The target is the bacterial nucleoid-associated protein BDZ31_001260, or possibly one domain of it: MPQPNMQKMLKQVQRMQADMMAAQERLKDEVVEATAGGGMVTVKISGDLDVKSITIDPEAVDPEDVDMLQDTILVAVNEAIRSAQEMAERRLGSVTGGLGGPGGLGGLGLPGF

The starting design is a 74-residue minibinder: QGKGKKKKRKRRRKRRLKKVAKEIKKAMKKIKRLMKRFAKTGDIKEKIKLRSEIIKALSKLEKLLKEILKVEAQ

Predicted structure:
């Protein structure tokens, strides 16, 4: 005879799996952009910190001033990283409340998420 | 089938239930440790890695829960 406690725990585990997998998919699929130099450089980066592209507007580049281009790329990349970290924190963002909440591990020994 | 065979099957089932329950407790302890680390770390790369580990550990716990429910239903 199955125990009702174990069936409830199984359903909770399956829900937690689905929630964690959905959060993972959102991070991989969500991309932020950062631009610098008035649009000279655009960097796209995912929420799991995978740089997807760097785009440079050739009409905005002075070929005699590589230092300015390098500085502009650095600014765009650093801003892209900052923005991706903020997005990832929002998507993972119920960290303190979701993992340890009343419906989580404490309730049936497994945290909600 | 006599009393001896029914008693032997009941003992074997009880021993299997005890073994699976022990593995469930072990899996739950691991998940608890991983989730504590997940909550404490401020490193987003570590959080992403820990989430993958938690997903794997939850899959193991799911299999164990399905097994104990199947054995109990017999």
């Amino acid at each position: 005879m199955p125990q009702p406690n174990m069936q409830k725990m199984l359903k909770q585990v399956q829900r937690m799996q689905a929630d964690m997998m959905a959060a993972q998919e959102r991070l991989k699929d969500e991309v932020v952009e950062a631009t610098a130099g008035g649009g000279m450089v655009t960097v796209k980066i995912s929420g799991d910190l995978d740089v997807k592209s760097i785009t440079i507007d050739p009409e905005a580049v002075d070929p005699e001033d590589v230092d300015m281009l390098q500085d502009t790329i650095l600014v765009a990349v650093n801003e892209a990283i900052r923005s991706a970290q903020e997005m990832a924190e929002r998507r993972l963002g119920s960290v303190t409340g979701g993992l340890g909440g009343p419906g989580g591990l404490g309730g049936l020994g497994l945290p909600g998420f | 089938q006599g009393k001896g065979k029914k008693k032997k099957r009941k003992r074997r089932r009880k021993r299997r239930l005890k073994k699976v329950a022990k593995e469930i407790k072990k899996a739950m302890k691991k998940i608890k440790r991983l989730m504590k680390r997940f909550a404490k770390t401020g490193d987003i790369k570590e959080k992403i890695k820990l989430r993958s580990e938690i997903i794997k550990a939850l899959s193991k716990l799911e299999k164990l829960l399905k097994e104990i429910l199947k054995v109990e239903a017999q």

The binder's second helix lies along a helical stretch of the target from M6 to Q24, and its beginning also meets target L49, A88, E89 and L92. The first helix reaches target L92, L99 and L110. All structures and binding effects here are computed predictions, not experimental findings. Each candidate is compared with the parent sequence, the best design up to that point, and swaps always name binder residues.

What does M35→L do in the first helix? Predicted affinity stays about the same. Leucine rests against target L99 just as methionine does, so either greasy side chain seems to serve.

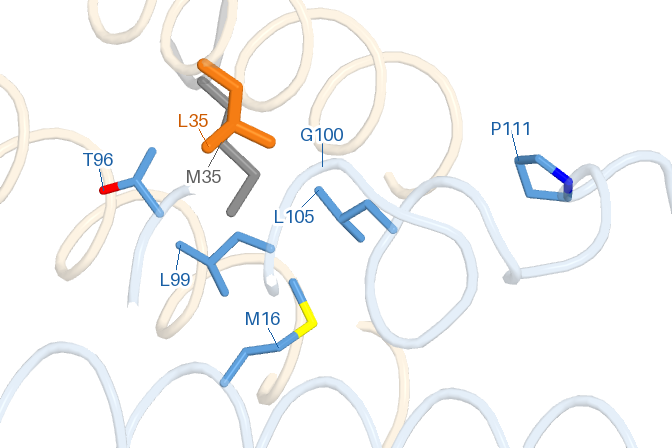
M35→L beside target L99, G100 and L105, with the old side chain gray, the new one orange and target residues blue. These views use one predicted model apiece and draw its polar contacts as dashes; the discussion ignores those that don't recur across predictions.

How does the binder fare with E62→K/L65→Y in the second helix? It is predicted to bind far more weakly. In the parent, E62 lies against target L10 and Q14 and hydrogen-bonds to Q14 and Q17, while L65 nestles against M9 and L10. The candidate has no reliable modelled placement. Charge reversal or a bulky, polar ring could be responsible, but the two cannot be separated.

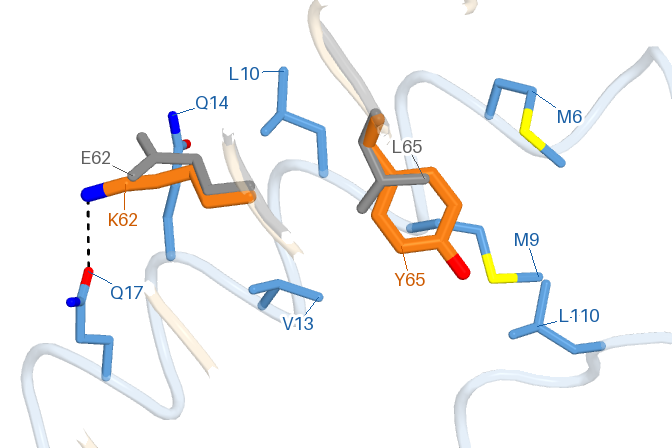
E62→K/L65→Y near target M9, L10, Q14 and Q17.

What follows from M28→W/L69→I, a swap in each helix? Predicted affinity hardly moves. Tryptophan keeps methionine's contact with target L110 and also reaches L105. Isoleucine keeps M6 and Q7, trading P2 for L10. Both positions remain hydrophobic, which may be why the pair is tolerated.

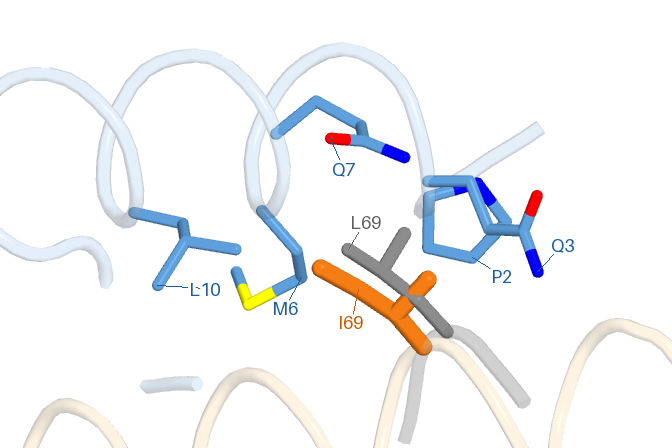
L69→I with target P2, M6, Q7 and L10.

Does E72→K, near the binder's C-terminus, make a difference? The candidate is predicted to bind about as tightly as the parent. Glutamate only grazes target P2 and Q3, whereas lysine leans on Q3 and F113. Charge appears to matter little at this edge of the site.

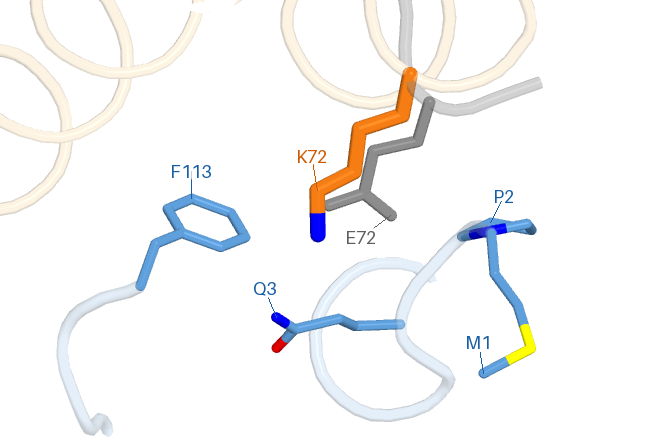
E72→K near target P2, Q3 and F113.

What happens with the adjacent swaps L61→F/E62→Q? Predicted affinity falls sharply. The parent's L61 sits against target V13, next to the hydrogen bonds from E62 to Q14 and Q17, but the candidate cannot be placed with confidence. Glutamine can still form hydrogen bonds, so crowding by phenylalanine is plausible, though neither swap is tested alone.

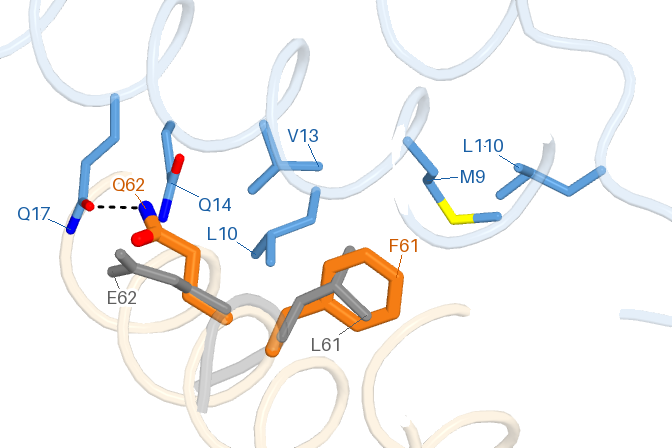
L61→F/E62→Q with target V13, Q14 and Q17.

Where does K47→I/L65→N leave the design? Predicted affinity drops steeply, and no dependable complex emerges. In the parent, K47 touches target L92, and L65 covers M9 and L10. Asparagine is short and polar, a likely mismatch for that greasy patch, although the swap at 47 may contribute.

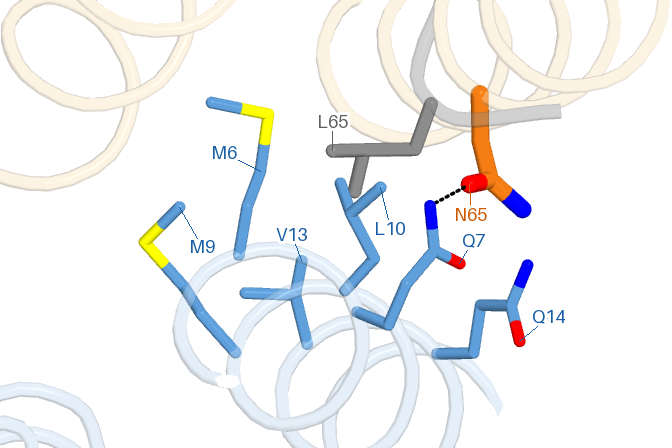
L65→N among target M6, M9, L10 and V13.

What is the effect of L69→H, late in the second helix? The binder is predicted to bind more weakly. Leucine lies across target P2, M6 and Q7, while histidine keeps only Q7, and new contacts elsewhere do not compensate. Since the earlier isoleucine retains M6 and is tolerated, this position probably favors an aliphatic side chain against that methionine.

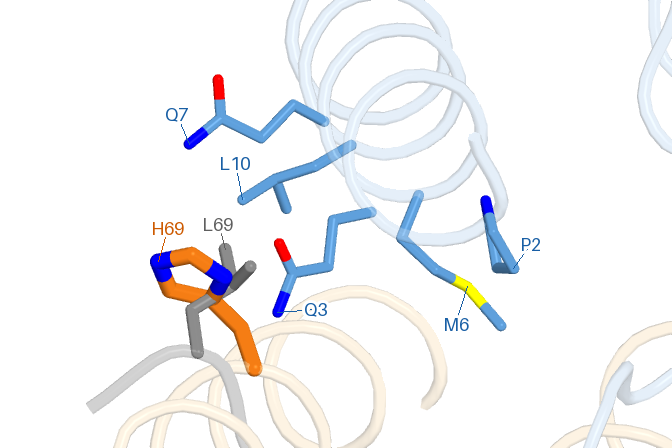
L69→H beside target P2, M6 and Q7.

How does E72→S compare with the parent? Predicted affinity is essentially level. Glutamate's glancing contact with target P2 and Q3 gives way to a hydrogen bond between the backbones of S72 and target M1. A bond between chain ends, which are often mobile, may be worth little.

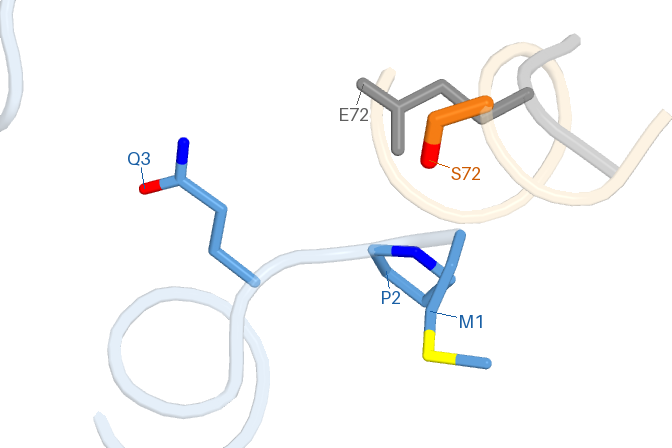
E72→S with target M1, P2 and Q3.

What comes of K45→Y, early in the second helix? There is no clear change in predicted affinity. Tyrosine rests on target L49 as lysine does, suggesting that a ring and lysine's hydrocarbon stem cover it comparably. Binder K47 loses touch with target L92 at no apparent cost.

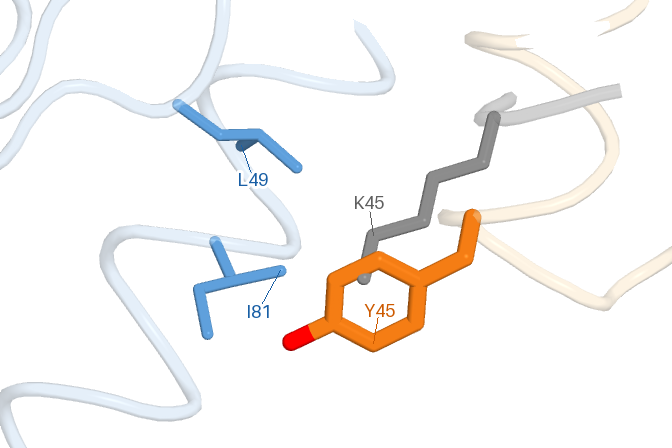
K45→Y near target L49 and I81.

How does the model respond to the charge reversal K66→E? Predicted affinity holds steady. Both side chains lie against target L10, presumably through their carbon stems, which would make the sign of the tip unimportant. Elsewhere, binder S59 loses its hydrogen bond to target Q17, and binder I44 picks up L49.

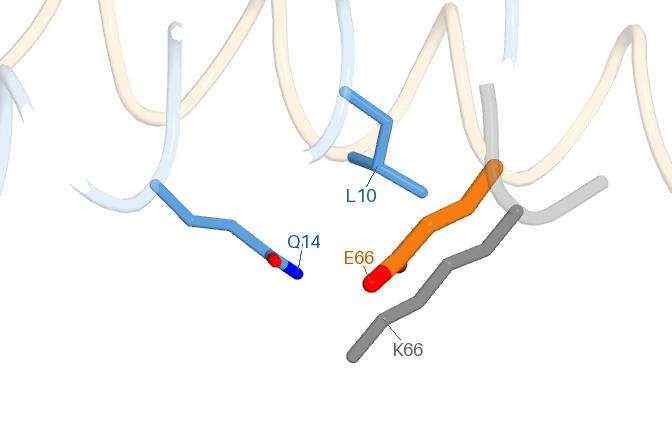
K66→E beside target L10 and Q14.

What about R13→N, in the basic stretch of the first helix? The candidate and parent are predicted to bind about equally well. Neither arginine nor asparagine makes a lasting contact with the target, so the position appears to lie outside the interface.

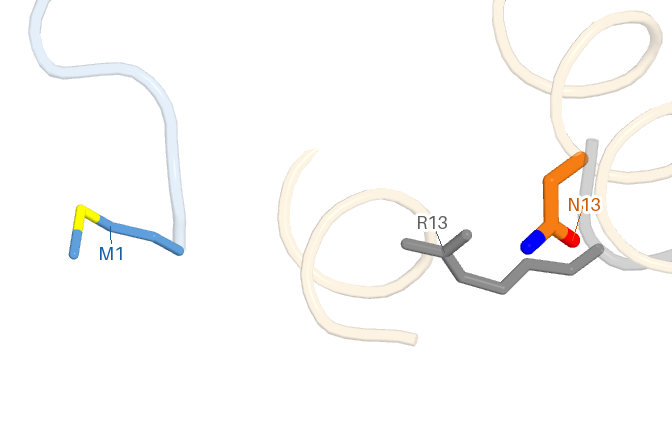
R13→N with target M1.

What does K47→R, which keeps the positive charge, bring? Predicted affinity is much the same. Lysine touches target L92, while arginine forms a salt bridge with E89, and the binder shifts its position. Binder F38 moves from target L92 to G93, L58 gains target L99 and L65 gains M6, while K45 loses target L49 and R51 loses M20. The gains and losses may simply cancel.

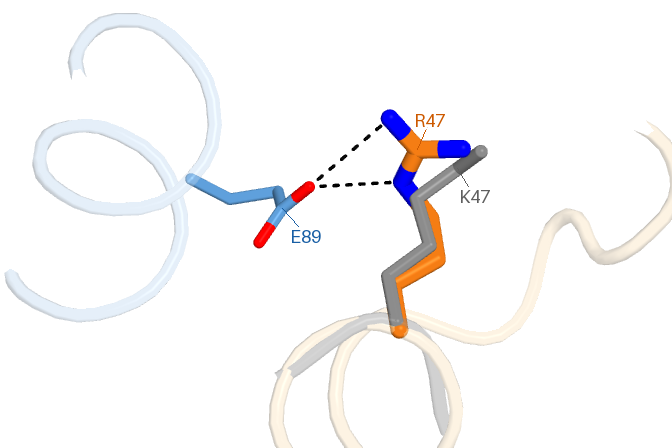
K47→R and target E89, with the old binder laid onto the new pose.

Does shortening a side chain with E72→D matter? Predicted affinity barely responds. Aspartate only brushes target M1 and Q3, much as glutamate brushes P2 and Q3. With lysine and serine also neutral here, position 72 seems to contribute little.

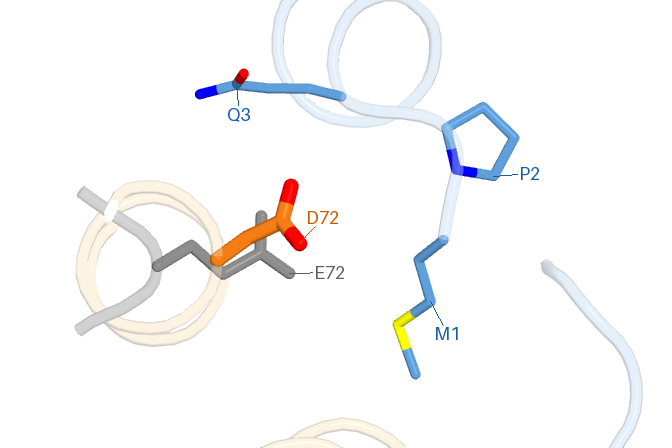
E72→D near target M1, P2 and Q3.

What results from L65→F/A73→I? Predicted affinity falls. Phenylalanine adds target M6 and V13 to leucine's M9 and L10, but binder L58 loses V13. Position 73 makes no steady contact before or after, so suspicion falls on the ring, which may disturb neighboring packing despite touching more of the target. Every candidate that replaces L65 is predicted to bind more weakly, though each carries a second swap.

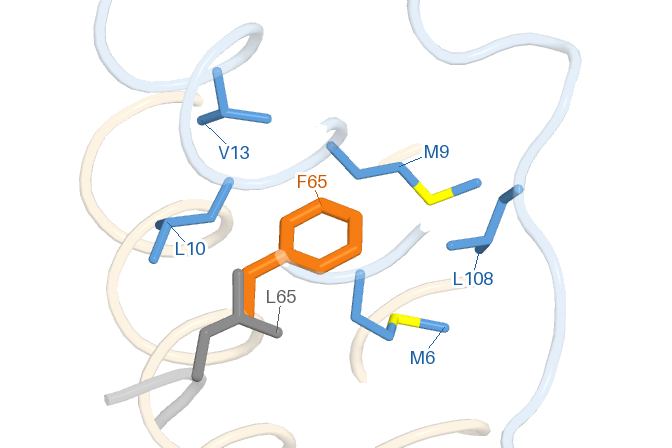
L65→F among target M6, M9, L10 and V13.

How do the aliphatic swaps I31→L/I44→V turn out? They leave predicted affinity about where it was. L31 reaches target L105, where isoleucine has no steady contact, and the shorter V44 trades A88 and E89 for Q85. Modest reshaping seems acceptable, although one swap could mask the other.

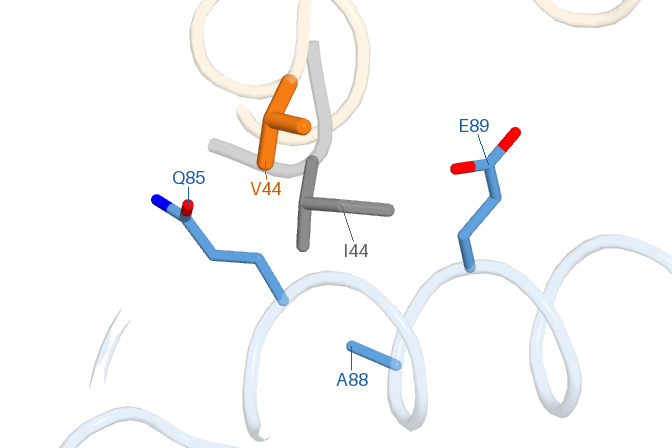
I44→V with target Q85, A88 and E89.

What is the outcome of F38→Y/E62→I? Predicted affinity rises, and this candidate becomes the parent sequence. Position 38 exchanges phenylalanine's contact with target L92 for a hydrogen bond from tyrosine to E89. I62 gives up glutamate's hydrogen bonds but fits against target L10, V13, Q14 and Q17. Binder I48 also gains target L49, and I55 gains a hydrogen bond to Q17 involving the backbone.

Isoleucine plausibly suits the nonpolar surface of L10 and V13, but the credit belongs to the pair. The result does suggest that glutamate's hydrogen bonds are dispensable, so their loss alone is unlikely to explain the candidates with lysine or glutamine at 62.

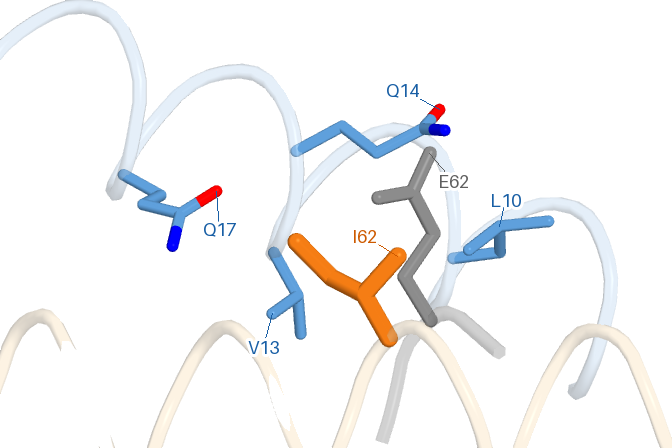
E62→I against target L10, V13, Q14 and Q17.

What does R51→V do in the second helix of this parent? The binder is predicted to bind much more tightly, and the swap is carried into the parent sequence. Arginine lies against target Q24 and L92, and valine keeps both while adding M20. A compact, nonpolar side chain probably fits between M20 and L92 without the cost of partly burying a charge. The first helix also engages the target's tail, with binder I24 and K25 meeting P111 and M28 meeting G112, although binder I48 loses L49.

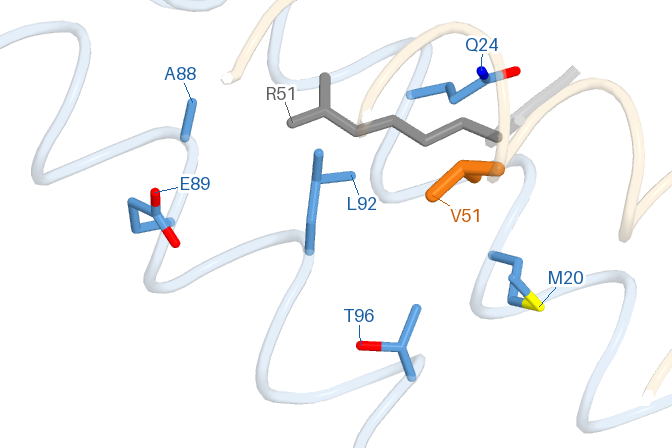
R51→V among target M20, Q24 and L92.

How does L58→S, further along that helix, play out? Predicted affinity falls, so the parent sequence stands. Leucine contacts target Q17 and L105, whereas serine stays against Q17 and hydrogen-bonds to it but loses L105. The first helix rearranges too, giving up its new contacts with P111 and G112 while making others. One hydrogen bond apparently cannot replace leucine's hydrophobic bulk.

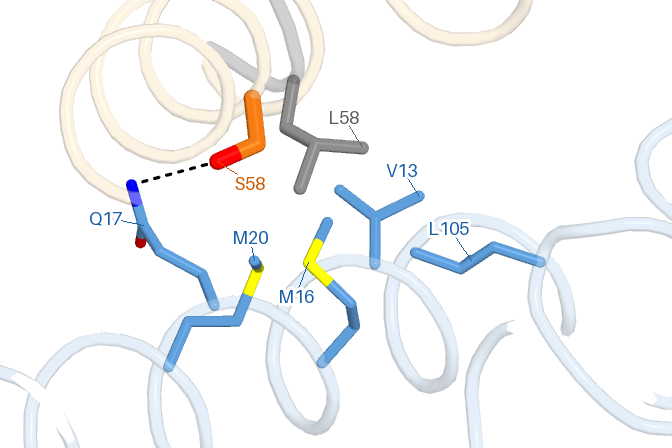
L58→S with target V13, Q17 and L105.

The best design overall carries F38→Y/R51→V/E62→I and is predicted to bind far more tightly than the starting design, with a confidently modelled interface: QGKGKKKKRKRRRKRRLKKVAKEIKKAMKKIKRLMKRYAKTGDIKEKIKLVSEIIKALSKLIKLLKEILKVEAQ

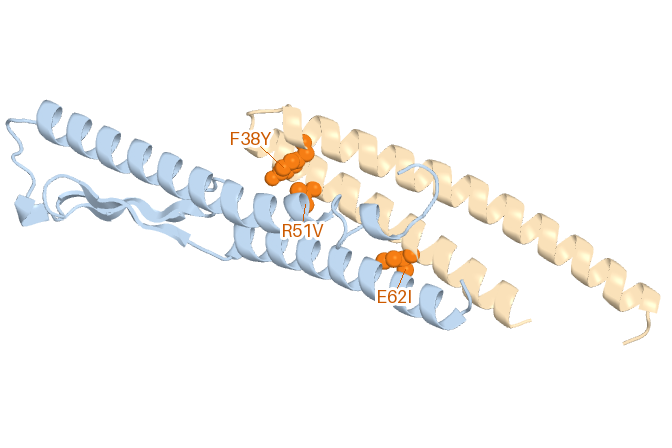
The whole final complex, with the target pale blue, the binder pale orange and the side chains that differ from the start as orange spheres.

For this target, the predictions favor a stripe of aliphatic side chains along the binder's second helix. V51 sits against target M20, Q24 and L92, with binder I54 and I55 also on M20. L58 meets target Q17 and L105, L61 and I62 cover target V13, L65 lies on M9 and L10, and L69 reaches M6. The clearest single-swap evidence supports valine over arginine at 51, leucine over serine at 58 and leucine over histidine at 69. Isoleucine at 62 and tyrosine at 38 are favored as a pair.

On the first helix, the final model places binder I24, M28, I31 and M35 against the target's tail between L99 and F113, and Y38 against L92 and T96. Polar contacts flank the hydrophobic core, with binder S52 bonding to target Q24, S59 to Q17 and K47 forming a salt bridge with E89. Binder positions 13, 45, 66 and 72 accept the substitutions tried with no predicted gain.

The predictions argue against polar or charged replacements in the aliphatic stripe and, less certainly, against aromatic rings at 61 and 65 or asparagine at 65, all seen only in paired swaps. They favor a close nonpolar fit in the middle of the site over an extra hydrogen bond or salt bridge at its rim.